Q: A phenylalanine sits on a helix beside a strand in this bacterial ubiquitin-like domain-containing protein. How does an 86-residue minibinder fit that site?

Target: MSDNVIKVRLKEPTGGTNRTVKISGGVPSSKLAPFLARQLKMNMTDEQGQPRSFKISVPDRRSGGRKHYILQPNESLGDAGVEEGDEIRLVMEHIPA

Starting binder: NNVLIIAGPFESPEESAYYFMKSALENFDDKKIRKKYEKLIEKYRKEGRMVELALEFLNEIKDLVKDDEDFRISVEGMLEYLKENQ

The two are predicted to dock like this:
């Protein structure tokens, strides 16, 4: 019954300043990333009409938080050990030609 | 200013509505509106009517928060989500 929403800082793929966000901590990233992108009104398709792919990166606890890694599809923010005040990033995946 | 709220998608729209409202009401500026909905949320959750309550709340506040960019984005996004999943 604990908090299913955590307060973190979000960096968008367009590079703006971080925004403070209350965001779902228990949702798999495969569902959370597109939900977040849609809520932010990001263009979900590229110039050719192909879907864009979005992923979430979080601090890598093995590096003491200095580096980020992209969450696995079944991984939530909580699974990755993300804490209040951490920075997460919404990342647009580079699609190979 | 309120913060951006991305409360979803949980396992159901009912859950998303619940956690959105809990998050939004936590520090909501208008105390009359805050108290109104805080009194209702647990009853509507028990009755499985959280989407109904969230839609009422979001529609009531949407014009009040249009100058708060992050909260406006949150409100508009949740309205769209709940309407699509009604």
């Amino acid at each position: 019954m604990s908090d299913n929403v955590i307060k973190v800082r979000l960096k968008e793929p367009t590079g703006g300043t971080n925004r403070t966000v209350k965001i779902s901590g228990g949702v798999p990233s495969s569902k959370l990333a597109p939900f977040l992108a849609r809520q932010l009104k990001m263009n979900m398709t590229d110039e050719q009409g192909q879907p864009r792919s979005f992923k979430i990166s979080v601090p890598d606890r093995r590096s003491g938080g200095r580096k980020h890694y992209i969450l696995q599809p079944n991984e939530s923010l909580g699974d990755a050990g993300v804490e209040e005040g951490d920075e997460i990033r919404l990342v647009m995946e580079h699609i190979p030609a | 200013n309120n913060v951006l709220i991305i409360a979803g998608p949980f396992e159901s729209p009912e859950e998303s509505a619940y956690y959105f409202m809990k998050s939004a009401l936590e520090n909501f500026d208008d105390k009359k509106i805050r108290k109104k909905y805080e009194k209702l949320i647990e009853k509507y959750r028990k009755e499985g009517r959280m989407v109904e309550l969230a839609l009422e709340f979001l529609n009531e506040i949407k014009d009040l928060v249009k100058d708060d960019e992050d909260f406006r984005i949150s409100v508009e996004g949740m309205l769209e989500y709940l309407k699509e999943n009604q």

A: Its first strand pairs with a target strand, and the following loop reaches that phenylalanine, F35. All structures and outcomes here are computed, not measured.

Q: What does A7Y+P9K do to the binder?

A: In the loop, A7 grazes target V5, K22, S24 and F35, while P9 rests on V27, K31 and F35. Predicted binding is much weaker, with no reliable pose. Tyrosine may crowd the loop, or lysine may be repelled by target K31.

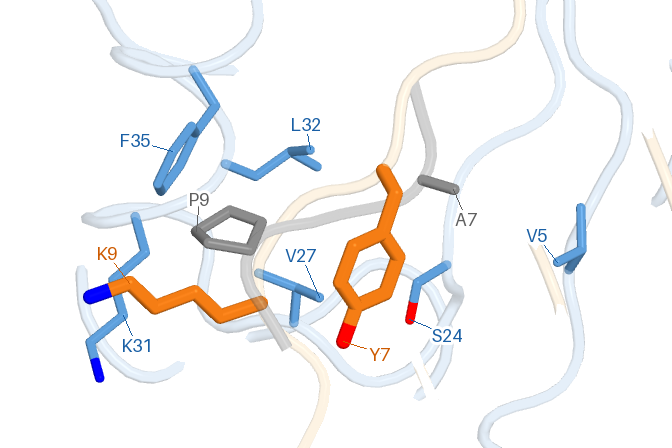
A7Y+P9K near target S24, K31 and F35, with old side chains gray, new ones orange and target residues blue. These views use one predicted model apiece and draw its polar contacts as dashes; the discussion ignores those that don't recur across predictions.

Q: And P9Y+N27Q?

A: This replaces the same proline, plus N27, which brushes target K22. The modelled interface deteriorates sharply, leaving no dependable pose. Proline's compact, rigid ring may matter, though neither P9 mutation comes alone.

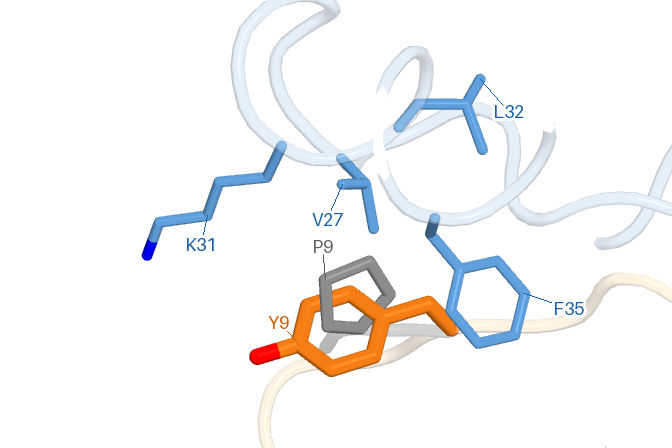
P9Y near target V27, K31 and F35.

Q: What about G8K?

A: G8's backbone hydrogen-bonds to target S24. Predicted binding is far weaker, and the placement uncertain. The loop probably needs glycine's small size or unusual backbone angles.

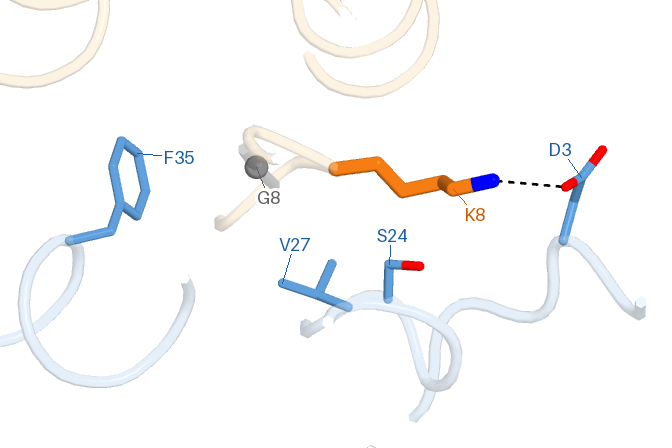
G8K near target D3, S24 and V27.

Q: How does I6V+E69R fare?

A: Strand residue I6 nestles among target V21, I23, F35, L36 and Q39; helical E69 skims R19. Predicted binding is essentially unchanged, so the starting design remains the current lead. V6 keeps the strand pairing and hydrophobic contacts, which likely offsets little more than peripheral losses: target Q39 no longer meets it or bonds to binder G77 and M78. R69 makes no lasting contact.

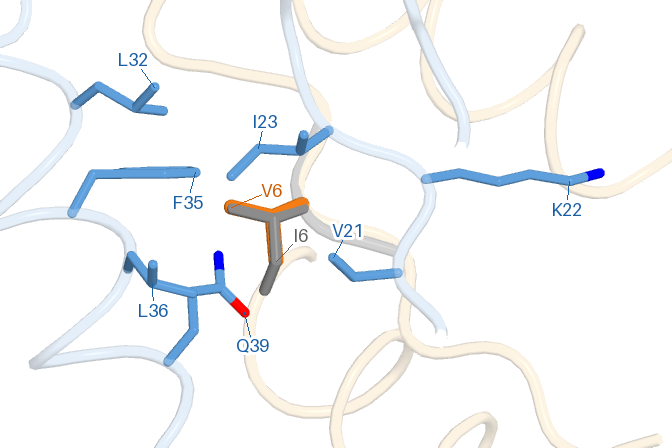
I6V among target V21, I23, F35 and L36.

Q: And I73K+G77A?

A: Both lie on the fourth helix, I73 barely reaching target R19 and Q39, and G77 bonding to Q39 through its backbone. The modelled interface deteriorates greatly and has no trustworthy pose. Charge repulsion from target R19 or crowding by alanine could be responsible.

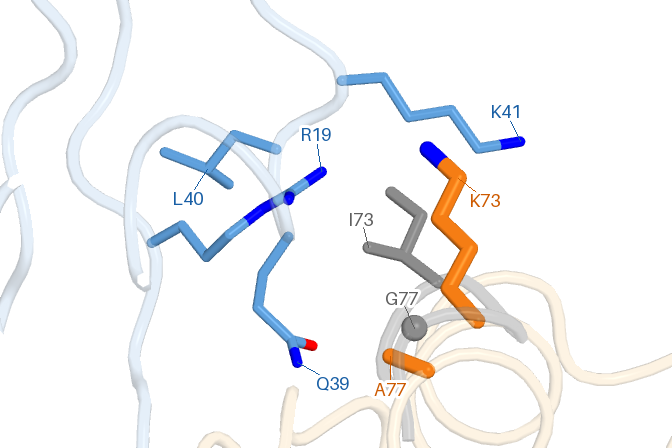
I73K+G77A near target R19, Q39 and K41.

Q: What happens with F10H?

A: Loop residue F10 lies against target N4, S24 and V27. Predicted binding is stronger, making this the current lead. H10 keeps S24 and V27, trades N4 for D3, and hydrogen-bonds to S24. A polar ring seems to suit this polar edge, although a few contacts lapse elsewhere and binder E15 now approaches the like-charged target D3.

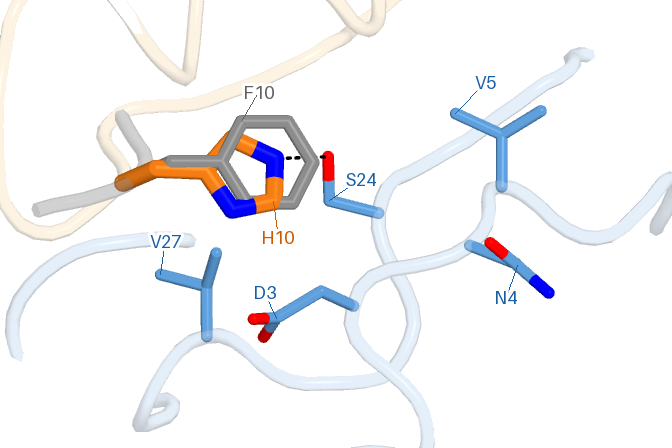
F10H near target D3, S24 and V27.

Q: And S23N?

A: S23, on the first helix, has a backbone hydrogen bond with target K22. The modelled interface deteriorates. N23 keeps that bond and adds packing against target V5 and K22, but binder H10 and Y19 lose target D3, which may outweigh the gain.

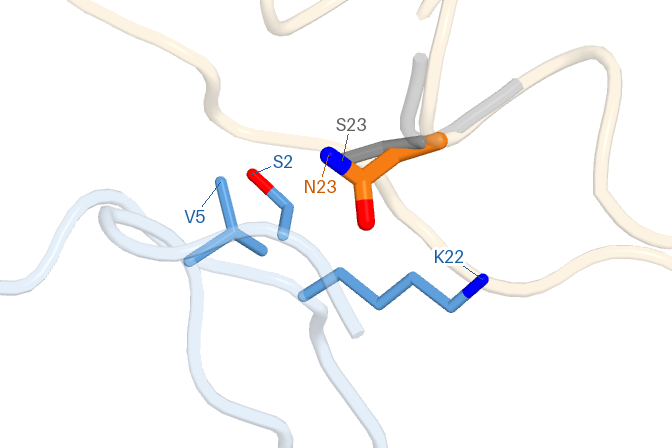
S23N near target V5 and K22.

Q: What about I6M+I73D?

A: I6 fills the hydrophobic groove, and I73 lightly touches target R19 and Q39. Predicted binding is much weaker, without a credible pose. Flexible methionine may fit poorly, or aspartate may unsettle the helix.

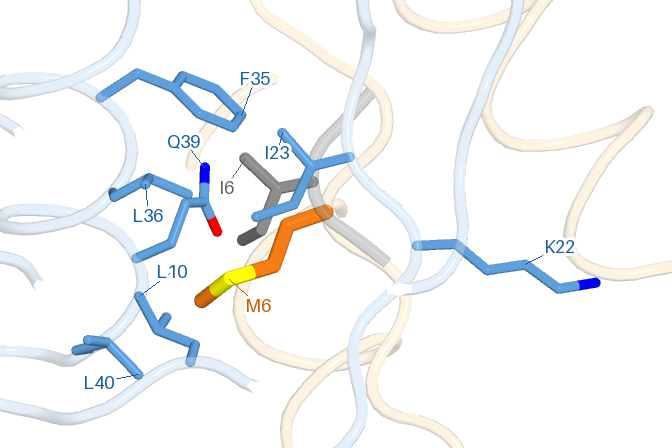
I6M among target I23, F35, L36 and L40.

Q: How does A7P fare?

A: A7 only brushes target V5, S24 and F35. Predicted binding is weaker. P7's contacts remain light, and despite added packing on target L40, neighbouring binder I6 loses target I23 and its backbone bond with S24. Proline probably distorts the end of the paired strand.

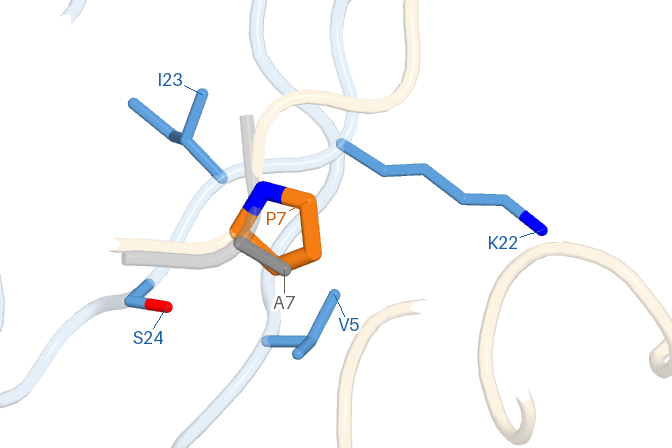
A7P near target K22, I23 and S24.

Q: And D70T+Y81Q?

A: On the fourth helix, D70 forms a salt bridge with target R19, and Y81 leans on F35. The modelled interface deteriorates severely, with no convincing pose. Losing the charge, the aromatic ring or both could explain it.

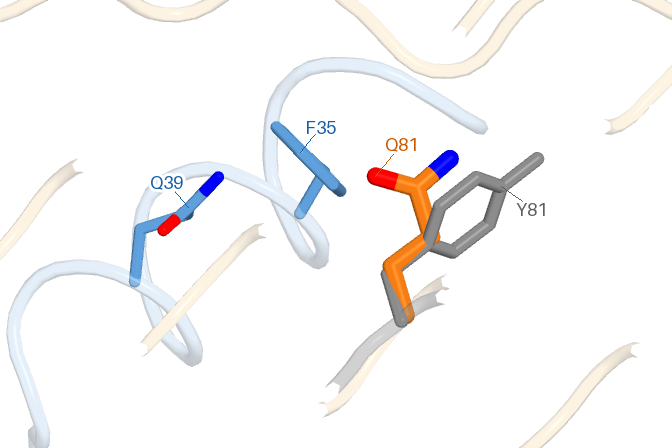
Y81Q near target F35 and Q39.

Q: What does E15K+S23P do?

A: On the first helix, E15 sits near the equally negative target D3, while S23 bonds to K22. The modelled interface improves, and this variant becomes the current lead, retaining H10. K15 forms a salt bridge with target D3 and P23 rests on V5, though binder E26 loses its bridge to K22. Turning repulsion into attraction is a plausible cause, but neither mutation is isolated.

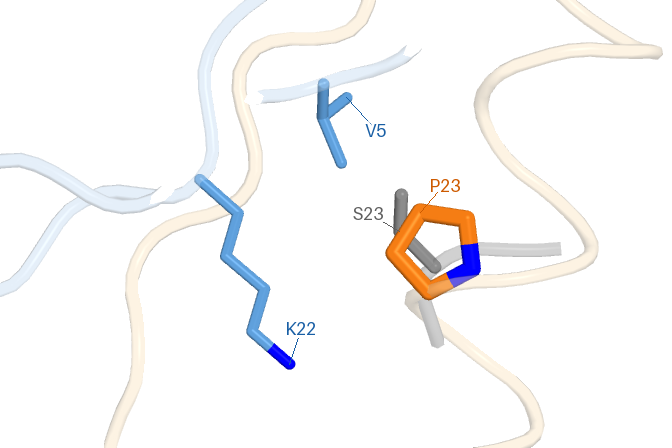
S23P near target V5 and K22.

Q: And L4D+Y81F?

A: L4 pairs its backbone with target T20 and K22 and contacts V21 and L40; Y81 touches F35. Predicted binding is far weaker, and no pose is reliable. A charge on that hydrophobic patch seems likelier to hurt than a missing hydroxyl.

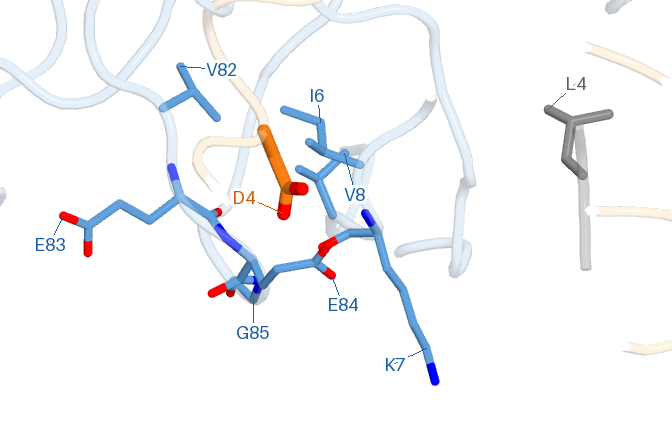
L4D, with the variant laid onto the earlier design's pose, near target K7, V8 and E83.

Q: What about I6W+G77A?

A: I6 occupies the groove, and G77 now just grazes target Q39. The modelled interface deteriorates steeply, with no settled pose. Tryptophan may be too bulky, although G77A also appeared in an earlier variant that lost its pose.

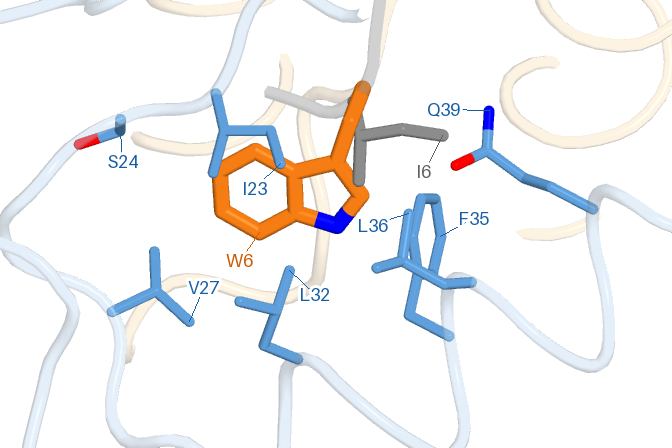
I6W among target I23, L32, F35 and L36.

Q: And V3T+Y19F?

A: V3, just before the strand, covers target T20, V21 and K22; helical Y19 contacts D3 and N4. Predicted binding is weaker. F19 keeps its contacts while T3 retains only K22, suggesting that lost packing at position 3 contributes.

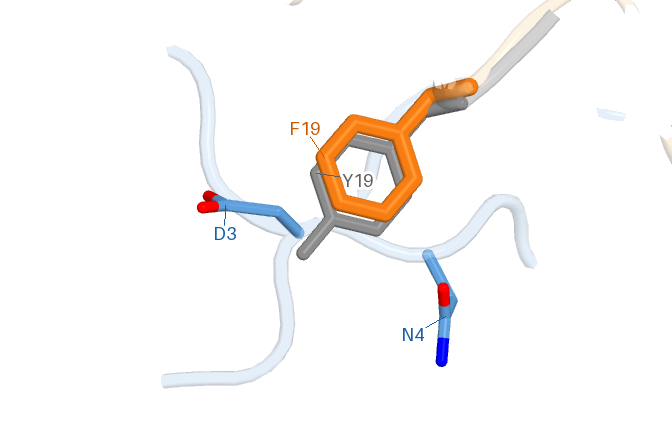
Y19F near target D3 and N4.

Q: How does L4A+P23N fare?

A: L4's side chain meets target V21 and L40, and P23 meets V5. The modelled interface deteriorates greatly, leaving the pose uncertain. Alanine may be too short for the patch, but asparagine at 23 was already unfavorable.

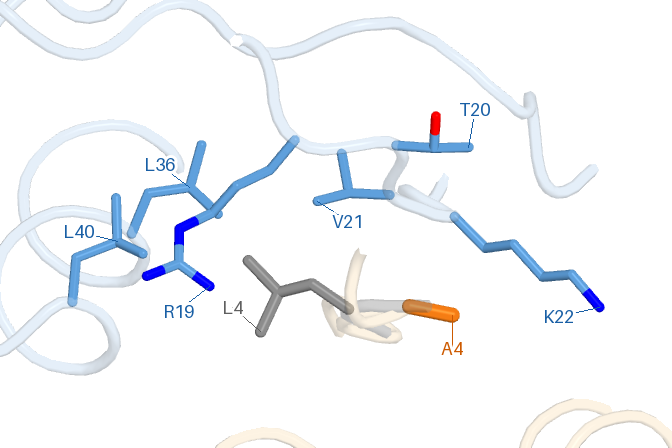
L4A near target V21, L36 and L40.

Q: What about Y19R?

A: Y19's ring lies against target D3 and N4. Predicted binding is much weaker. R19 on the binder gains a salt bridge and a hydrogen bond to target D3 but leaves N4. Binder H10 also loses target D3, G8 loses S24 and L4 loses L40, so the new bridge may come at the cost of the wider fit.

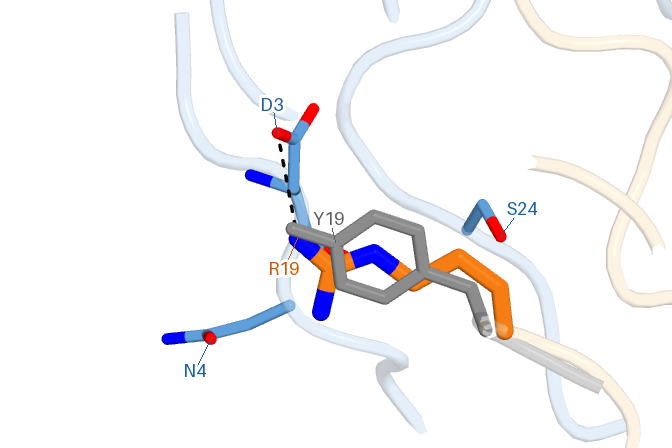
Y19R near target D3, N4 and S24.

Q: And L4M+Y19H?

A: These replace the leucine on target V21 and L40 and the tyrosine on D3 and N4. Predicted binding holds about steady, and the current lead stays. M4 keeps the pairing and packing and adds target R19, while H19 touches only D3. A long hydrophobe and a ring apparently suffice, though opposite effects could cancel.

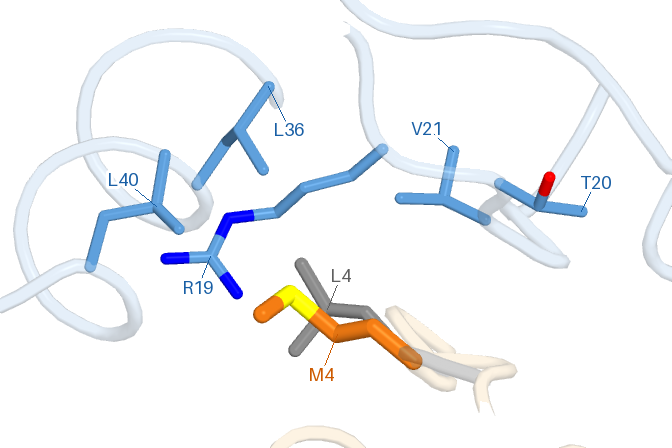
L4M near target R19, V21 and L40.

Q: Which design is best overall?

A: The one carrying F10H+E15K+S23P, with a confidently modelled interface and much stronger predicted binding than the start.

Final binder: NNVLIIAGPHESPEKSAYYFMKPALENFDDKKIRKKYEKLIEKYRKEGRMVELALEFLNEIKDLVKDDEDFRISVEGMLEYLKENQ

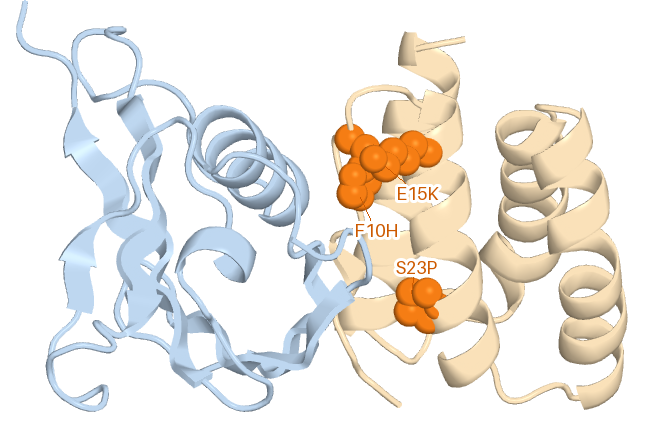
The final complex, with the target pale blue, the binder pale orange and changed side chains as orange spheres.

Q: What does this target want from a binder?

A: The predictions favor a strand paired with target T20, K22 and S24, with valine at binder position 3, leucine or methionine at 4, and isoleucine or valine at 6 facing the groove beside target F35. They favor keeping A7, G8 and P9 in the loop, then histidine at 10 to bond with target S24. Near target D3 and V5, they favor a ring at 19, and lysine at 15 together with proline at 23. Binder D70 and Y81 stay on target R19 and F35.

They disfavor lysine at 8, proline at 7, arginine at 19 and asparagine at 23. Paired mutations suggest, less firmly, avoiding a charged or tiny residue at 4, bulk at 6, charge at 73, and replacing P9 or G77.